# Reading a minibinder interface, one mutation at a time

The target is L-2,4-diaminobutyric acid acetyltransferase from Pseudomonadota.

Target sequence: MEGTLNFPNEAKAGTSPTPSRQDERARRLERLTLRKPRTEDGAGVNALIAKCEPLDENSVYCNLLQCSHFADTCVVAELDGELVGFVSGYVVPEKPEHFFVWQVAVAEEARGLSLAKRMILDILSRNSLTGVTELHTTITPDNAPSQKLFSSVARTLETGVRRKVMFCEEQHFDGDKPSEILWRIGPFDMQELLPELAEELDLDARTAA

Starting minibinder: MTRATFDNDDPPAREMQRIFDEQEEKIKPLGKKARERAMQELLRELTRKMFEAYKNGIEIEMIVTYEPD

The two are predicted to dock like this:
Amino acid sequence: MEGTLNFPNEAKAGTSPTPSRQDERARRLERLTLRKPRTEDGAGVNALIAKCEPLDENSVYCNLLQCSHFADTCVVAELDGELVGFVSGYVVPEKPEHFFVWQVAVAEEARGLSLAKRMILDILSRNSLTGVTELHTTITPDNAPSQKLFSSVARTLETGVRRKVMFCEEQHFDGDKPSEILWRIGPFDMQELLPELAEELDLDARTAA
Amino acid sequence: MTRATFDNDDPPAREMQRIFDEQEEKIKPLGKKARERAMQELLRELTRKMFEAYKNGIEIEMIVTYEPD
Repeated sequence: MEGTLNFPNEAKAGTSPTPSRQDERARRLERLTLRKPRTEDGAGVNALIAKCEPLDENSVYCNLLQCSHFADTCVVAELDGELVGFVSGYVVPEKPEHFFVWQVAVAEEARGLSLAKRMILDILSRNSLTGVTELHTTITPDNAPSQKLFSSVARTLETGVRRKVMFCEEQHFDGDKPSEILWRIGPFDMQELLPELAEELDLDARTAA
Repeated sequence: MTRATFDNDDPPAREMQRIFDEQEEKIKPLGKKARERAMQELLRELTRKMFEAYKNGIEIEMIVTYEPD
């Protein structure tokens, strides 16, 4: 985490200035919390995903399992106590070094906080995932927001991306869904990166606020 | 700086590498925002070619790296 971000520039107006964008972002970040989900989050997660088109919806039952059995590899975000973010994922069976991100959901009111990236890095920073060296996900060719997100994650993890076709529209989806590209981000070592990442995630540590 | 290479020696992968190298030379002198957009579009075009190769039974892996300035 880079911890050297300057907080807002001085206002130059002769009257009370409006807060800078950095001030407003920092204030919103203070009201943001990230935590592991609990079973009672499953319905709220389901509702959040339903608002985040074009994400495929899961059954409430699937989200309940993610928030209970898989809680250690998932994360929820709350802004002023309201659920505004969710990442589901798991360590790939028989592949202890590979973490797969299934879905990333961010509510419209939580945009502009780099929340999706913060959530992914929060999971990767956990003690239970210290053996993970690759982050995997699938992205459709026309999903520019996800491509931008995971490219940014790769740059932050100081690593590259290997991309190949994983699911083909014609061959695997019988024409019903677009092809999926597997993104393999890695290798990385979170323990080596954590000091800088922790400082970047805690921008308030640099402010005498 | 974004770089792409291809992990396959078949003619489609060689052609994709040639396309990337040629277009990168045109992208290099652009300003930062224009360069990012042009690179994103280039990688998108190469992804389409990966699907075409896949349909013909040729699996190609594109390796994207981000080098410091």

All structures and binding effects here are computed rather than measured, so they may be mistaken.

## 1. What does V64I do on the binder's second strand?

V64I is predicted to be neutral, so the starting design remains the reference, the best design so far and the basis for each new round. The binder's Val64 forms a backbone hydrogen bond with the target's Val161. Isoleucine keeps that bond and also leans against target Arg163, with no evident benefit from the added contact.

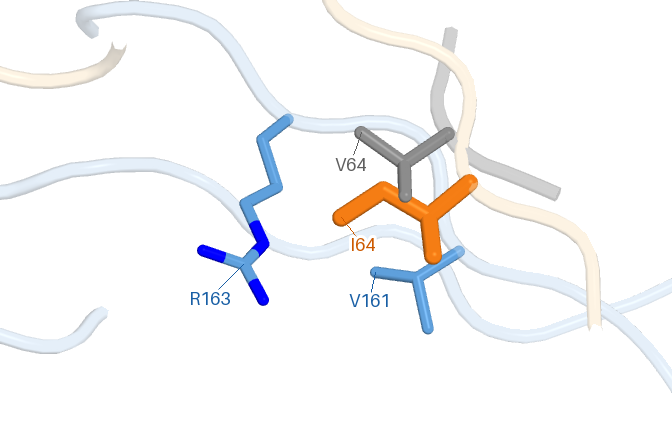
V64I is shown with the old side chain in gray, the new one in orange, and the target's Val161 and Arg163 in blue. Throughout, dashed lines are the polar contacts of just the one model drawn; the description keeps to bonds found in a majority of the models.

## 2. How does leucine compare with the binder's Tyr54?

Y54L leaves predicted binding about the same, and the reference stays. On the binder's second helix, tyrosine rests against the target's Val165 and Cys168, while leucine keeps only Val165. Salt bridges shift too: binder Lys55 parts from target Glu170, while binder Glu59 and Glu61 pair with target Lys164 and Arg184, respectively. These gains and losses may cancel.

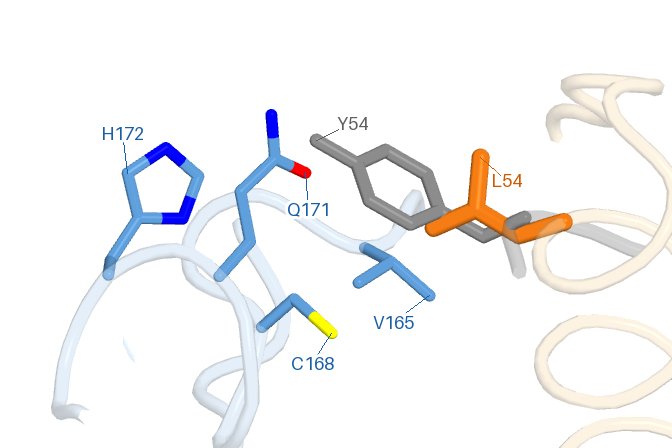
Y54L appears beside the target's Val165, Cys168, Gln171 and His172.

## 3. What happens when the binder's Tyr66 becomes serine?

Y66S comes out behind in the prediction and is set aside. From the second strand, tyrosine lies against the target's Ser151, Ala154 and Arg155 and hydrogen bonds to Ser151. Serine retains only the Arg155 contact. New contacts form elsewhere, but they apparently cannot make up for the lost coverage of this target helix.

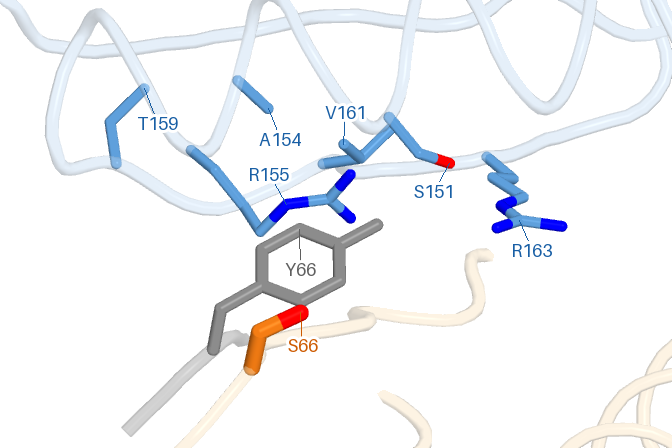
Y66S is drawn with target residues including Ser151, Ala154 and Arg155.

## 4. Does it matter which positive residue sits at binder position 55?

K55R has essentially no predicted effect, so lysine stays. Both lysine and arginine form a salt bridge with the target's Glu170. Arginine spreads its charge over a broader, flatter group, but this acidic loop residue seems to accept either partner.

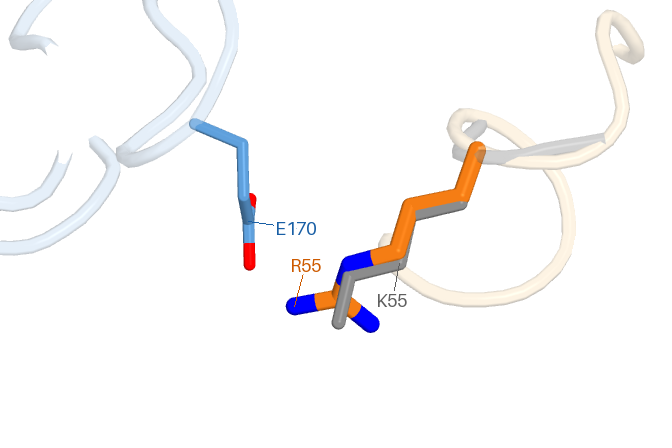
K55R is shown next to the target's Glu170.

## 5. What does tryptophan do in place of the binder's Met62?

M62W is computed to be strongly unfavorable and is dropped. Met62 pairs its backbone with that of the target's Arg163, helping to join a binder strand to a target strand. With tryptophan, the binder cannot be placed reliably on the target, so there are no new contacts to interpret. The rigid double ring might disturb the strand pairing or the binder's own fold, but that is conjecture.

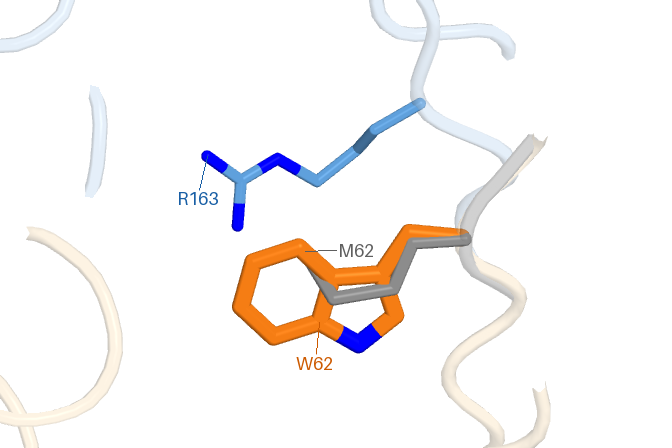
M62W is pictured with the target's Arg163.

## 6. How does valine fare at binder position 66?

Predicted binding is weaker with Y66V, and the reference keeps its tyrosine. Valine generally suits a strand, yet here it meets only the target's Arg155, giving up Ala154 and both the packing and the hydrogen bond at Ser151. A hydrophobic side chain this short probably lacks the reach to cover the patch.

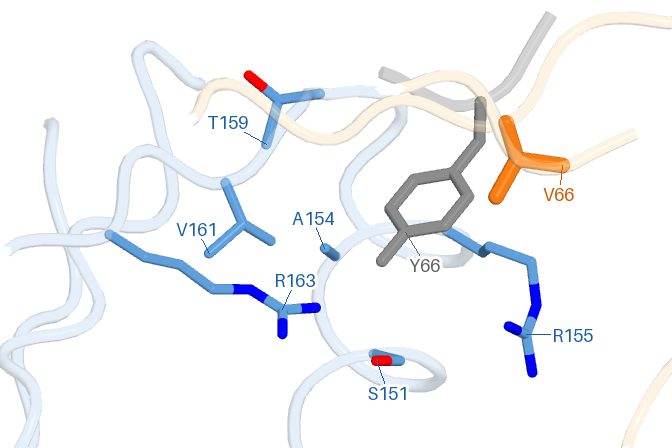
This view of Y66V includes the target's Ser151, Ala154 and Arg155.

## 7. What about histidine at binder position 54?

Y54H comes out level with the reference in the prediction and is not adopted. The smaller, more polar ring stays against the target's Val165 but loses Cys168. Elsewhere, binder Lys55 loses its salt bridge to target Glu170, and binder Thr47 meets target Pro141. Tyrosine's particular ring appears dispensable here.

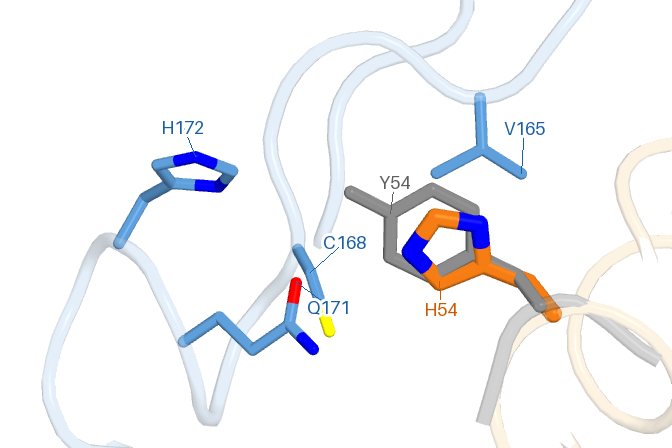
Y54H is shown among the target's Val165, Cys168, Gln171 and His172.

## 8. What follows from changing the binder's Leu43 to tyrosine?

The predicted effect of L43Y is negligible, so leucine remains. Both side chains only graze the target's Arg163 from the second helix, so the larger ring adds little direct contact. Binder Thr47 gains a contact with target Pro141 and binder Glu61 a salt bridge with target Arg184, while binder Tyr66 loses its hydrogen bond to target Ser151.

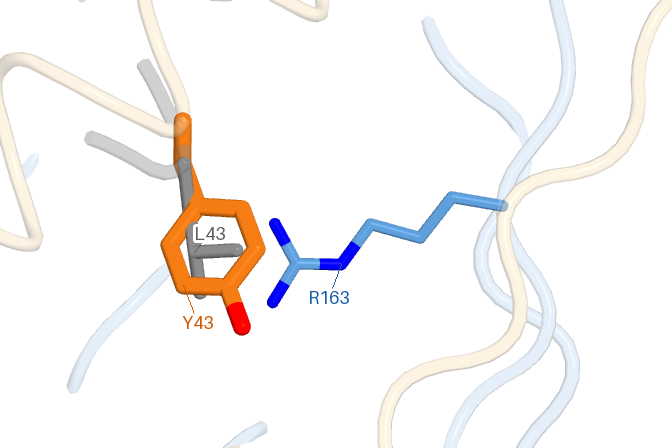
L43Y appears with the target's Arg163.

## 9. How does flexible methionine behave at binder position 54?

Y54M is computed to be neutral, leaving the reference unchanged. Where tyrosine sits against the target's Val165 and Cys168, methionine merely brushes Val165 and Gln171. Together with leucine and histidine, this suggests that position 54 contributes less than its contacts imply.

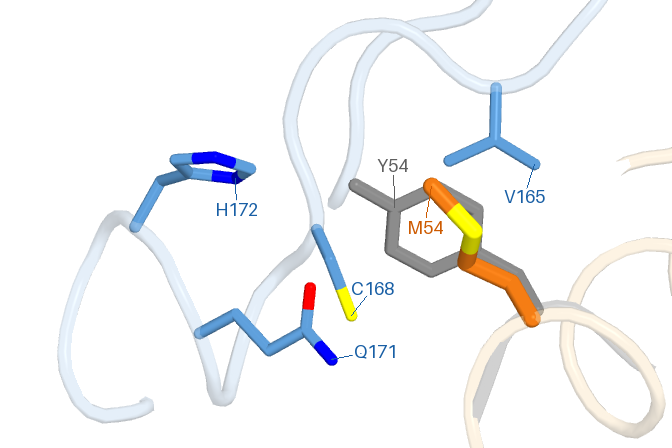
Y54M is drawn alongside the target's Val165, Cys168, Gln171 and His172.

## 10. What if the charge of the binder's Lys55 is reversed?

With K55E, predicted binding hardly moves, and lysine is retained. The salt bridge to the target's Glu170 disappears, and glutamate finds no lasting partner on the target. Salt bridges open to water often contribute little, because each charge is already well solvated when apart, and that may be the case here.

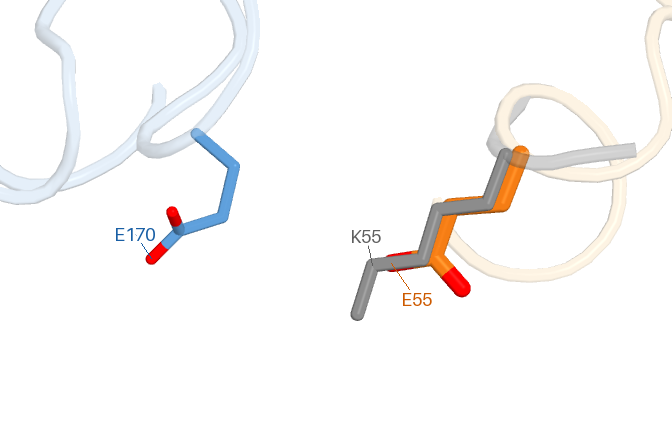
K55E is pictured near the target's Glu170.

## 11. How does asparagine compare with the binder's Tyr66?

Y66N is predicted to be deleterious and is not kept. Although asparagine can make hydrogen bonds, it does not reproduce tyrosine's bond to the target's Ser151, and the packing along the helix dwindles to a faint touch on Arg155. Serine, valine and asparagine differ in chemistry but are all smaller than tyrosine, which points to reach and surface area as the likely missing ingredients.

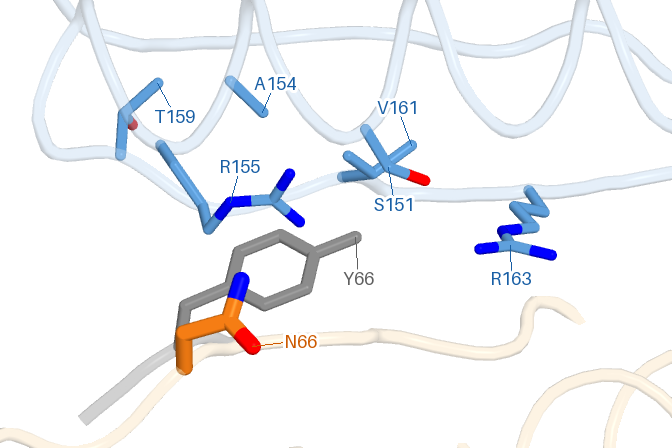
Y66N is shown with nearby target residues, among them Ser151, Ala154 and Arg155.

## 12. What does isoleucine do in place of the binder's Phe51?

F51I comes out far ahead in the prediction and becomes the new reference. On the second helix, phenylalanine contacts the target's Pro141, Val165, Ser179 and Ile181. Isoleucine keeps just Ser179 and Ile181, but binder Arg44 now reaches target Gln147, and binder Thr47 settles against target Pro141.

A compact, branched side chain may let the helix sit more comfortably than the ring does. The contacts alone do not explain so large a gain, especially as the same Thr47 contact appears in earlier rounds that bring no improvement.

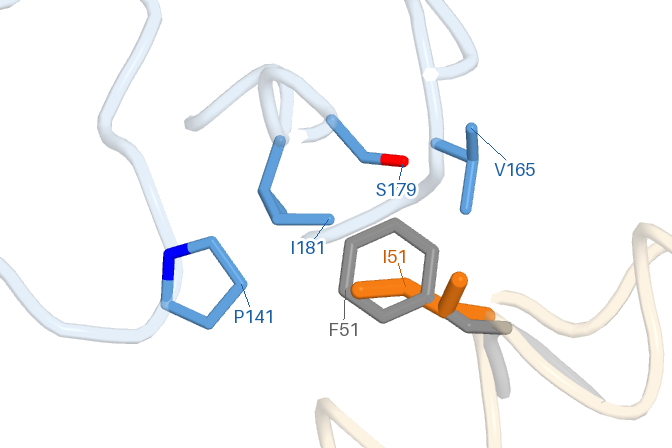
F51I is drawn with the target's Pro141, Val165, Ser179 and Ile181.

## 13. How does lysine fare at binder position 64?

Predicted binding is much weaker with V64K, so the F51I design remains the reference. The backbone hydrogen bond to the target's Val161 survives, but lysine brings a positive charge close to target Arg163. Binder Tyr66 loses its hold on target Ser151 and picks up Thr159, while binder Arg44 leaves target Gln147. Since uncharged isoleucine is tolerated here, repulsion is a plausible cause.

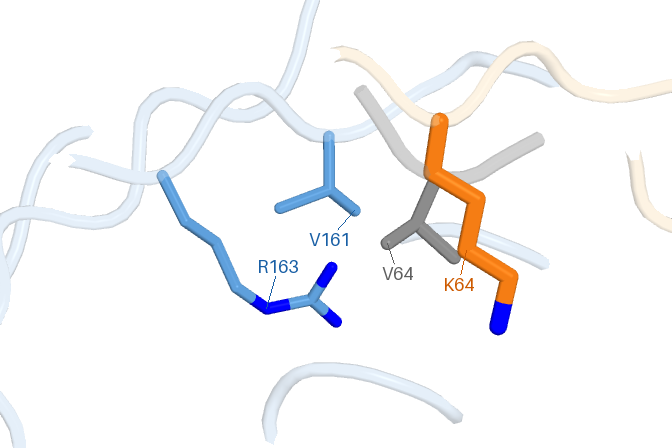
V64K appears beside the target's Val161 and Arg163.

## 14. What happens when the binder's Arg48 turns acidic?

R48E is predicted to be neutral and is not carried forward. Arginine, on the second helix, forms a salt bridge with the target's Asp142, whereas glutamate places a negative charge beside that same acid. The contacts do not explain why this costs so little. Perhaps water and a mobile target loop soften the repulsion.

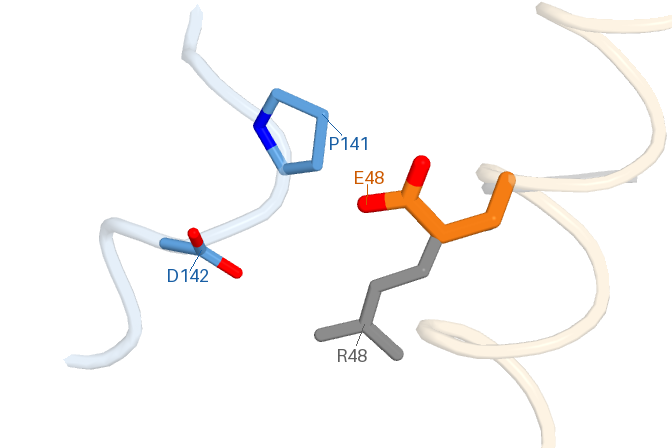
R48E is shown with the target's Pro141 and Asp142.

## 15. Does side chain length matter at binder position 50?

M50V makes no clear difference to predicted binding, and methionine stays. In the reference, it stretches from the second helix to the target's Arg163 and Lys164, while the shorter valine only skims Val165. Binder Thr47 and Tyr66 also lose packing against target Pro141 and Ser151, respectively. None of these contacts seems decisive here.

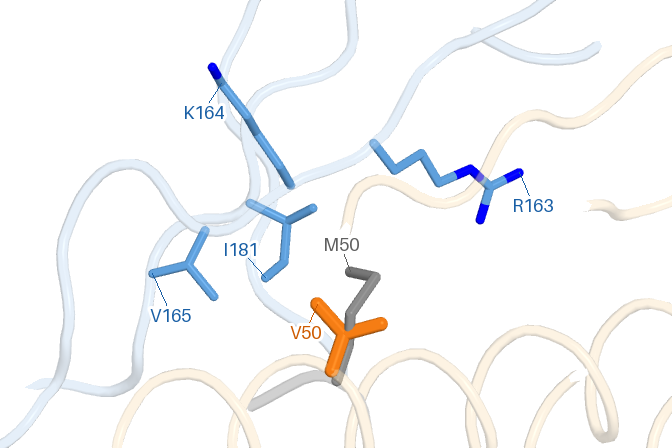
M50V is pictured among the target's Arg163, Lys164, Val165 and Ile181.

## 16. How does tyrosine compare with the binder's Arg48?

The predicted effect of R48Y is positive, making F51I+R48Y the reference. Arginine offers a salt bridge to the target's Asp142, while tyrosine lies against both Pro141 and Asp142 and hydrogen bonds to the aspartate. Meanwhile binder Arg44, a helical turn away, leaves target Gln147 and takes over the salt bridge.

Aromatic rings often pack well against proline. The gain probably comes from adding packing and a hydrogen bond while Asp142 still has a charged partner.

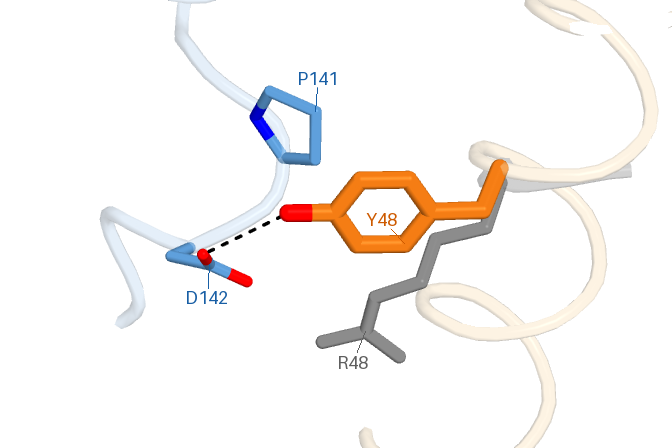
R48Y is drawn next to the target's Pro141 and Asp142.

## 17. What does arginine do at binder position 49?

K49R ties with the reference in the prediction, so lysine is kept. Neither residue makes a persistent contact with the target. Consecutive side chains on a helix point about 100 degrees apart, which may be why this position stays out of an interface that its neighbor Tyr48 joins.

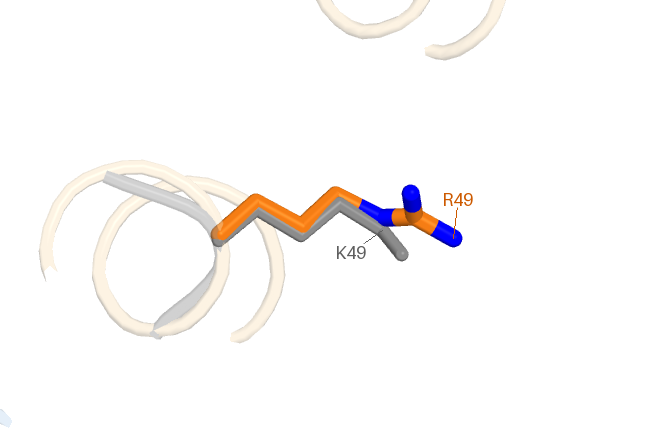
K49R is shown alone, with no target residue close enough to draw.

## 18. What happens when the binder's Thr47 becomes phenylalanine?

T47F is computed to be unfavorable, and the reference keeps threonine. Thr47 sits against the target's Pro141 and Ile181. Phenylalanine preserves both contacts and extends to target Gln147 and Arg163, so lost contact is not the explanation. The ring may instead crowd a space that suits a small residue, or shield polar target groups from water.

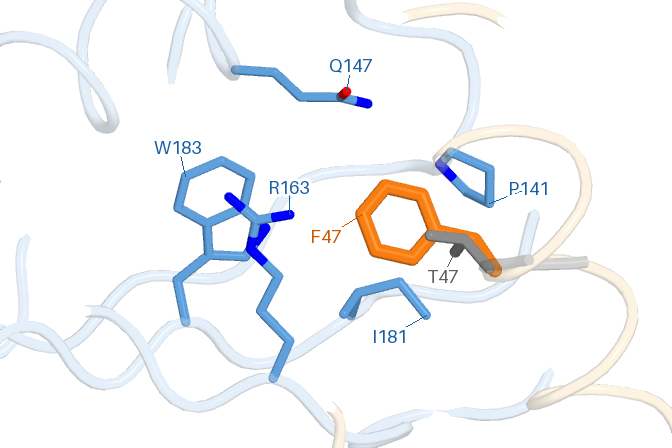
T47F appears with the target's Pro141, Gln147, Arg163, Ile181 and Trp183.

## What does this target want from a binder?

The best design overall is F51I+R48Y, which has a confidently modelled interface and much stronger predicted binding than the start.

Final minibinder: MTRATFDNDDPPAREMQRIFDEQEEKIKPLGKKARERAMQELLRELTYKMIEAYKNGIEIEMIVTYEPD

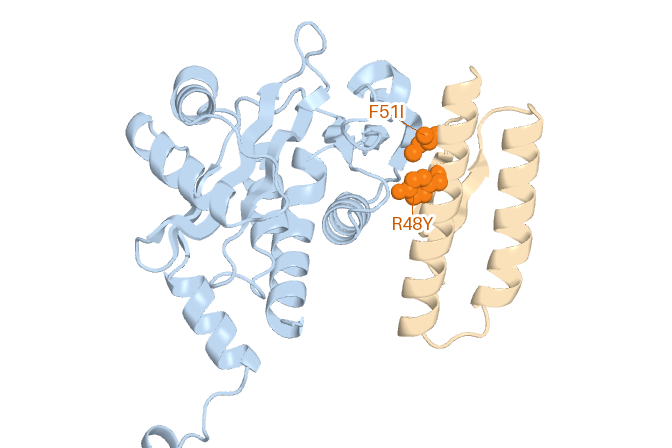
The whole final complex shows the target in pale blue and the binder in pale orange, with the side chains changed by F51I+R48Y as orange spheres.

The predictions favor a binder that engages this target with both a helix and a strand. On the helix, fit seems to count for more than bulk. They prefer isoleucine to phenylalanine at binder position 51, against the target's Ser179 and Ile181, and small threonine to phenylalanine at position 47. An aromatic ring is favored at position 48, where tyrosine covers target Pro141 and hydrogen bonds to Asp142, with binder Arg44 supplying the opposite charge.

On the strand, the favored design pairs the backbones of binder Met62 and Val64 with target Arg163 and Val161. The predictions support methionine at 62, uncharged valine or isoleucine at 64, and tyrosine at 66 to span the target's Ser151, Ala154 and Arg155. Binder positions 43, 49, 50, 54 and 55 tolerate the mutations tried.

The predictions weigh most heavily against tryptophan at binder position 62 and lysine at 64, where its charge approaches target Arg163. They also argue for avoiding short side chains at 66 and phenylalanine at either 47 or 51.